# Designing a minibinder for GLOBOSA

The target is the floral homeotic protein GLOBOSA.

Target sequence: MGRGKIEIKRIENSSNRQVTYSKRRNGILKKAKEISVLCDARVSVIIFASSGKMHEFSSTSLVDILDQYHKLTGRRLWDAKHENLDNEINKVKKDNDNMQIELRHLKGEDITSLNHRELMMLEDALDNGLTSIRNKQNDLLRMMRKKTQSMEEEQDQLNWQLRQLEIASMNRNMGEIGEVFHQRENEYQTQMPFAFRVQPMQPNLQERF

Starting binder: SRMIALLLELRPSKGPVRPIVIIADNDGVTVKEGDDVDADLVQAILHRQEDYKNGIDPSRYPRN

Predicted complex (target, then binder):
Amino acid sequence: MGRGKIEIKRIENSSNRQVTYSKRRNGILKKAKEISVLCDARVSVIIFASSGKMHEFSSTSLVDILDQYHKLTGRRLWDAKHENLDNEINKVKKDNDNMQIELRHLKGEDITSLNHRELMMLEDALDNGLTSIRNKQNDLLRMMRKKTQSMEEEQDQLNWQLRQLEIASMNRNMGEIGEVFHQRENEYQTQMPFAFRVQPMQPNLQERF
Amino acid sequence: SRMIALLLELRPSKGPVRPIVIIADNDGVTVKEGDDVDADLVQAILHRQEDYKNGIDPSRYPRN
Repeated sequence: MGRGKIEIKRIENSSNRQVTYSKRRNGILKKAKEISVLCDARVSVIIFASSGKMHEFSSTSLVDILDQYHKLTGRRLWDAKHENLDNEINKVKKDNDNMQIELRHLKGEDITSLNHRELMMLEDALDNGLTSIRNKQNDLLRMMRKKTQSMEEEQDQLNWQLRQLEIASMNRNMGEIGEVFHQRENEYQTQMPFAFRVQPMQPNLQERF
Repeated sequence: SRMIALLLELRPSKGPVRPIVIIADNDGVTVKEGDDVDADLVQAILHRQEDYKNGIDPSRYPRN
């Protein structure tokens, strides 16, 4: 069907819809080519299938046809503002793709095609990253050592306090023994086991705390 | 889920291009012609064209 004869019809029933669509698509594209040649006309056709596949024909640049349409009718169907946004979107997509390639190189993937200079730049980037990681690890170790030292000081203070309480209890028991008529109970108390002091954390032996 | 067709025609011996948009889906066909074709519709079609071109050729990369 030619451009001037593109008719509006419901697509026929289910079993023939795919064939009917394909025939209509091909007919539109073929007629557009014929019109552009036979009538010396500027024609542009863009067709999207339900699958998302695109078919197109354009006798000249679509932008030029849209510009001519604007000049002849005063209607602008295309806006440079949207073109600028599209350019920015495409730039971001391109940058993203480049970053993913660079990430693969940093993982040691796809590096056999890189030249010497590119490999040296990659090595420098990896060295800088490794230095940053080592600095963070050293910071964590320093924090863990400070925490361990603080816990050891608290434990020493608690052990010292426990020892003072035990001494005070022994002195009270000695006074009670000197006044005593309960020798049996004092025998049990004088044999109570001491809580042994937990030895302070070993220096450097705990590399991963 | 739909067919969208934009047809623009400019003839040297005739007046302005007559824009026609055909939207076909599983259940029907909608046609917009002339003044019923607005800039928002045309921009949507052009964006879809750009997305298709970029999605079809993911190996394409920029040239200087």

Nothing here was measured in a laboratory: all structures and effects on binding are computed predictions.

## The paired strand and a neighboring loop

What does L7→F + R11→K do on the binder's first strand, where L7 rests on target V45 and R11 on target A41?

Predicted affinity stays about the same, so the starting design remains the incumbent, the best so far. F7 additionally reaches target A32 and V43, while K11 only grazes A41. The broader nonpolar contact may add little, or the two replacements may offset each other.

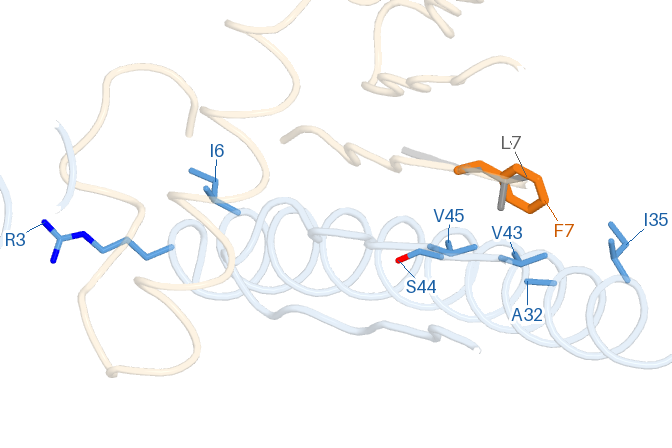
L7→F, with the old side chain gray, the new one orange and target residues, including A32, V43 and V45, blue. The close-ups each come from a single predicted structure, whose polar contacts are dashed; the discussion ignores those that don't recur across predictions.

How about I4→M + E9→V, given that binder I4 pairs its backbone with target F48 and E9 lies against target I35 and V43?

The variant is expected to bind about as well and is not kept. M4 preserves the hydrogen bond, which needs no particular side chain. The shorter V9 touches only V43, and binder R11 loses target A41.

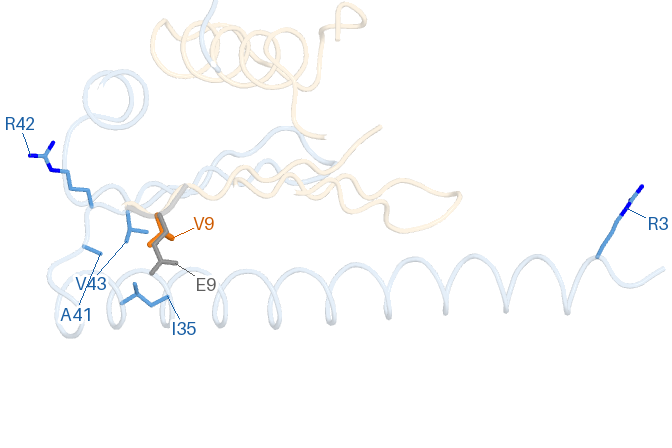
E9→V beside target I35 and V43.

What follows from V37→D, at a binder loop residue that makes a backbone hydrogen bond to target R75?

This replacement is predicted to destabilize the complex and is dropped. No reliable pose emerges, so the cause is uncertain, but a charged group may be costly where a nonpolar valine sat.

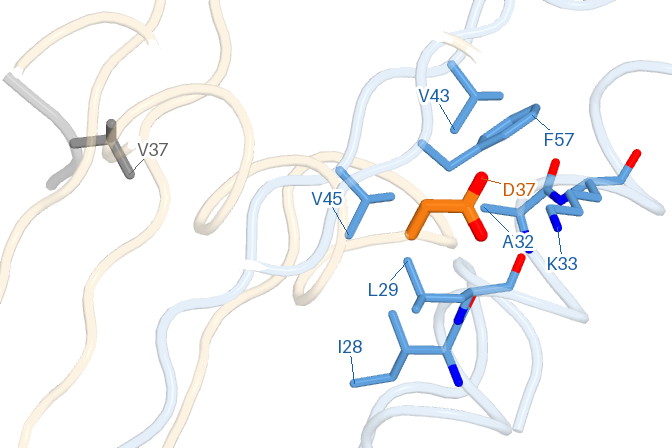
V37→D laid onto the incumbent's pose, with target L29, A32, V45 and F57.

Does E9→Q matter, removing the binder's charge next to target I35 and V43?

Predicted affinity hardly moves, and the incumbent stays. Q9 keeps both contacts, while binder M3 and A24 pick up target R24. The negative charge appears dispensable beside these nonpolar residues.

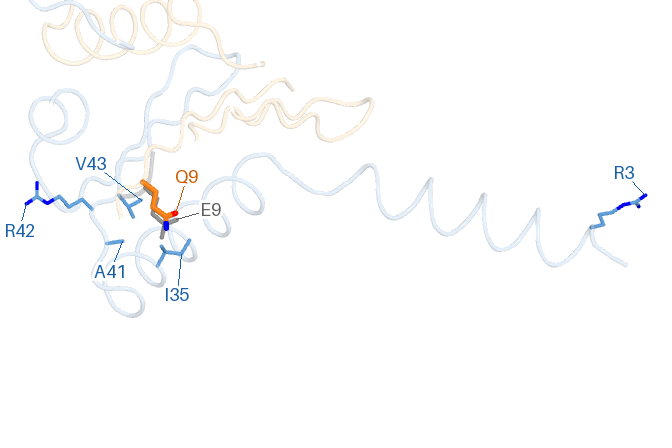
E9→Q near target I35, R42 and V43.

## The interface edges and the helix

What happens with D25→S on the binder's second strand, where D25 has no lasting contact with the target?

The complex is predicted to be about as stable, and D25 is retained. Serine finds no steady partner either, which probably explains the indifference.

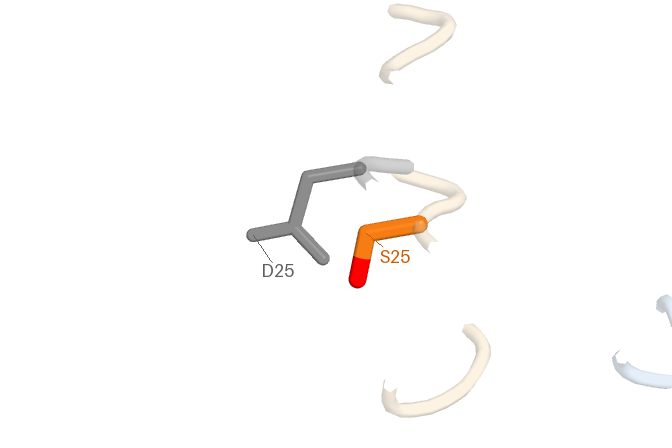
D25→S, with no target residue close enough to draw.

How does E33→D + R48→I fare, when binder E33 has no steady partner and R48, on the helix, leans on target F48?

Predicted affinity decreases, and the pair is set aside. The new contacts cannot be placed with confidence. Isoleucine is shorter and less suited to helices than arginine, but either replacement could be responsible.

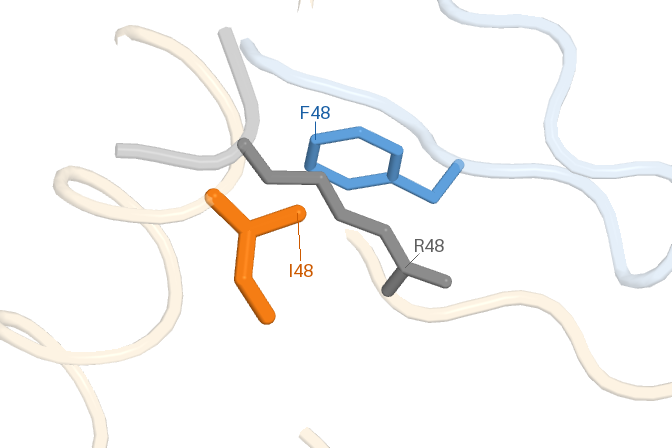
R48→I next to target F48.

What of M3→L + P19→V, where binder M3 nestles among target Y21, I47 and F48, and P19 meets target Y69?

This is expected to be a weaker binder, so the incumbent holds. Its pose is uncertain. Methionine's flexibility or proline's ring may suit these aromatic neighbors better, though the trial cannot separate the two.

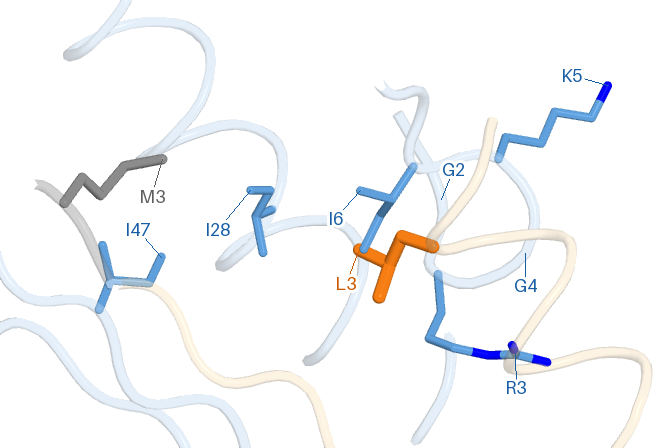
M3→L laid onto the incumbent's pose, near target I6, I28 and I47.

What is the effect of P62→W in the binder's tail, where proline makes no consistent target contact?

Predicted affinity is essentially unchanged, and proline stays. W62 also lacks a steady partner, so its large ring probably goes unused. Elsewhere, binder M3 gains target R24 and I28, and binder I45 gains target F48, with no evident net benefit.

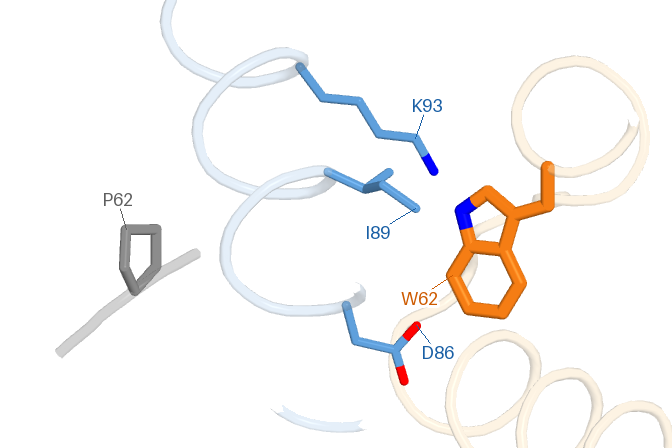
P62→W with target D86, I89 and K93, the old binder laid onto the new pose.

## The strands, loops and tail

What comes of E9→V + V29→Y, where binder E9 contacts target I35 and V43, and V29, on the third strand, just brushes target I8, K9 and I11?

Predicted affinity increases, and this variant becomes the incumbent. In a shifted pose, Y29 lies against target I11 and N13 and hydrogen-bonds to the backbone of I11 and E12. V9 keeps V43, while binder D35 loses its salt bridge to target R75. Tyrosine's reach may engage this target loop better, especially as V9 appeared earlier in a neutral pair, but neither replacement is tested alone.

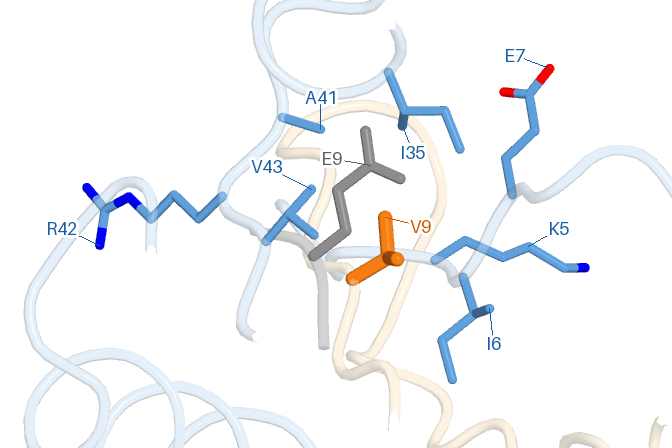
E9→V with target I6, I35 and V43.

How does the binder take S13→F + D27→A, two loop replacements where S13 has no steady contact and D27 skims target S14?

The pair is predicted to destabilize the complex and is discarded. Neither new residue settles on the target. The pose shifts, and although binder L10 gains target Y69, L7 leaves target I28 and D25 loses a backbone hydrogen bond to target R24. The cost may therefore be indirect.

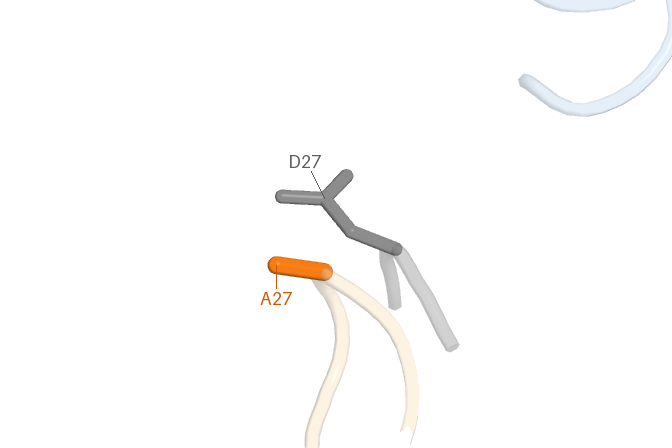
D27→A, with the old binder laid onto the new pose and no target residue near enough to draw.

What does R63→L do in the binder's tail, where arginine touches target S50 and hydrogen-bonds to the backbone of S50 and S51?

The result is expected to be a stronger binder and takes over as incumbent. L63 settles on target F48, the pose shifts, and binder Q43 and H47 gain contacts with target W78. Covering an aromatic ring with leucine is plausibly worth more than hydrogen bonds that compete with water.

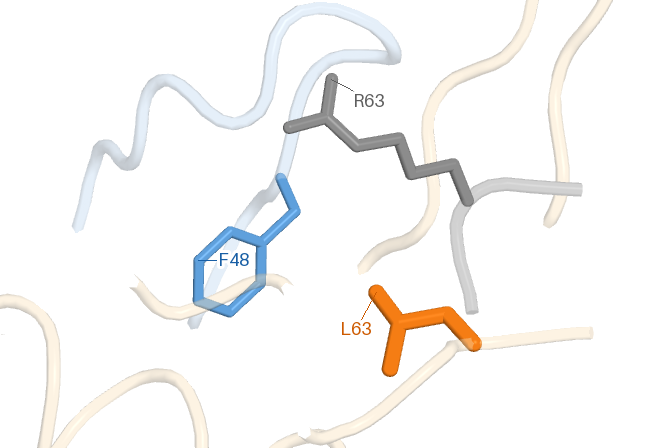
R63→L beside target F48, the old binder laid onto the new pose.

## The nonpolar core and its rim

What about L8→R + Y61→M, where binder L8 pairs its backbone with target S44 and sits against I65 and L77, while Y61 grazes target N87?

Predicted affinity decreases sharply, leaving the incumbent in place. No dependable pose is found. Burying a charge among nonpolar residues is a likely cause, though M61 may contribute.

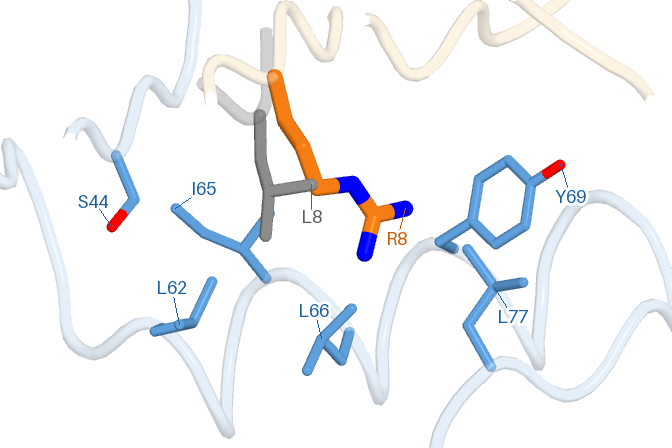
L8→R among target L62, I65, L66 and L77.

And L8→M alone, at that same site by target I65 and L77?

This too is expected to be a weaker binder, so leucine stays. M8 keeps the S44 bond and touches target I65 and L66, but no longer L77, and binder L10 loses target I65 and Y69. The site seems to favor leucine's branched shape as well as its nonpolar character.

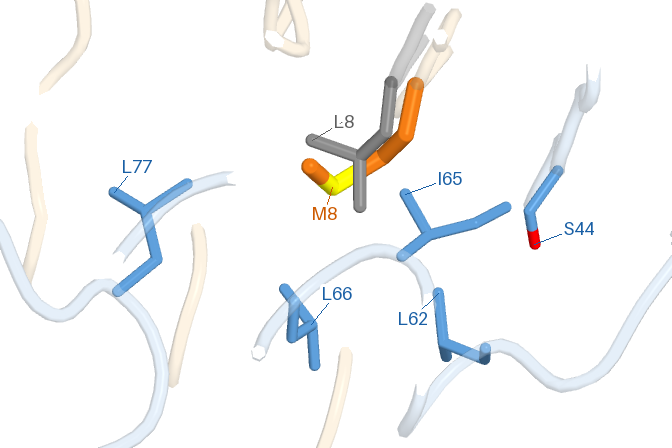
L8→M with target S44, I65, L66 and L77.

Where does R11→L + A39→L lead, with binder R11 scarcely reaching target A41 and A39, on the helix, lacking a steady partner?

The pair is predicted to stabilize the complex and is carried forward. L11 rests on target C39, while L39 lightly touches target R75, R76 and L77. Binder V17 and P19 gain target L72 and T73, respectively, although R2 loses its backbone bond to target S50. Extra nonpolar contact at the rim may help, but each leucine's share is unknown.

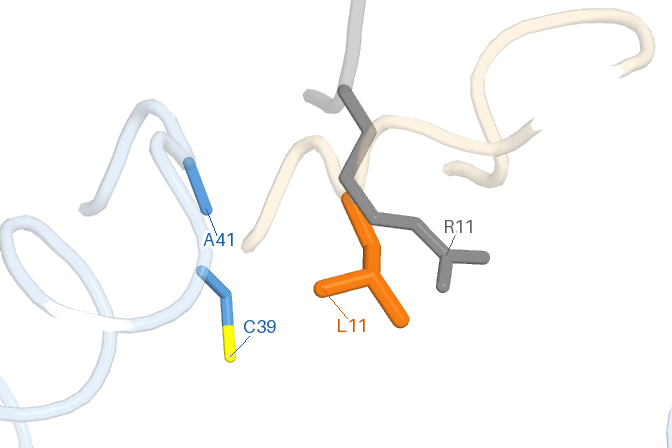
R11→L beside target C39 and A41.

How does the binder's helix respond to L46→I + R48→P, where L46 contacts target L77 and W78, and R48 contacts target F48?

A much weaker binder is expected, and neither replacement is adopted. I46 touches target L66 and W78, and P48 still meets F48. However, binder Q43 loses its hydrogen bond to the backbone of target R76, and Y52 loses F48. Proline cannot donate a backbone hydrogen bond and may distort the helix, while isoleucine could add strain.

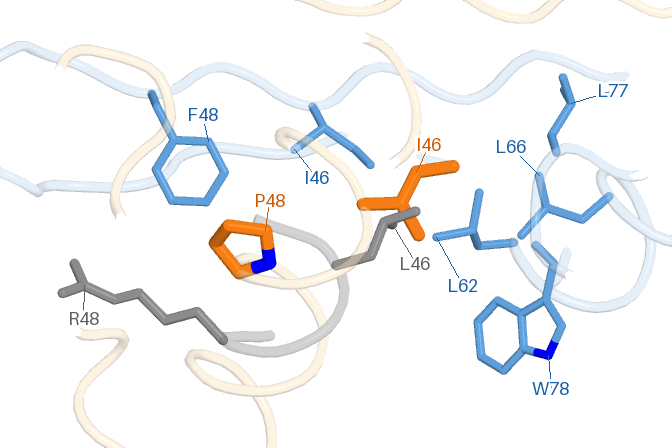
L46→I + R48→P with target F48, L66, L77 and W78.

What results from S1→Y + L10→E, where binder S1 brushes target S50, and L10 pairs with target R42 while lying against R42, I65 and Q68?

Predicted affinity decreases, so the incumbent stands. Y1 reaches target T20, Y21 and R24. E10 adds a salt bridge to R42 but gives up I65, while binder L8 and L11 lose target L77 and C39, respectively. The lost nonpolar contact may outweigh the gains, though the replacements are not tested separately.

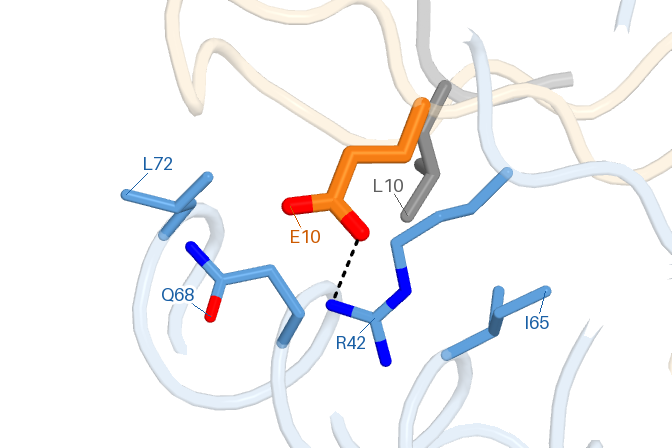
L10→E near target R42, I65, Q68 and L72.

## The whole interface

The best design carries E9→V + R11→L + V29→Y + A39→L + R63→L, and its predicted affinity is far higher than that of the starting binder.

Final binder: SRMIALLLVLLPSKGPVRPIVIIADNDGYTVKEGDDVDLDLVQAILHRQEDYKNGIDPSRYPLN

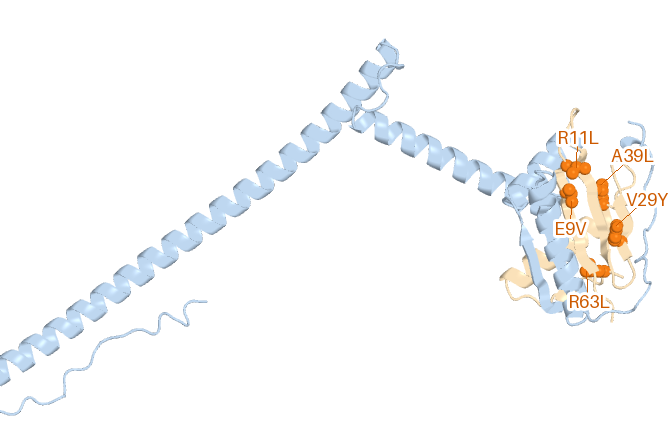
The final complex, with the target pale blue, the binder pale orange and side chains that differ from the start as orange spheres.

What does this target want from a binder?

The predictions favor a strand whose positions 4, 6, 8 and 10 pair with the backbone of target F48, I46, S44 and R42. Its side chains are nonpolar in the best design, with leucines at 8 and 10 against target I65 and at 11 against target C39. Binder positions 7 and 9 appear more tolerant.

They also favor an unbroken binder helix, with nonpolar V42, I45, L46 and aromatic Y52 covering target I46, F48, M54, L77 and W78, and polar Q49 and K53 engaging target E56. Tyrosine at binder position 29 lies against target I11, and leucine is preferred to arginine at 63, although its contact with F48 is not a steady feature of the final model.

The predictions argue against methionine at binder position 8 and aspartate at 37. Paired replacements also suggest avoiding charge at 8 or 10 and proline within the helix, while bulky residues that find no partner bring no predicted gain.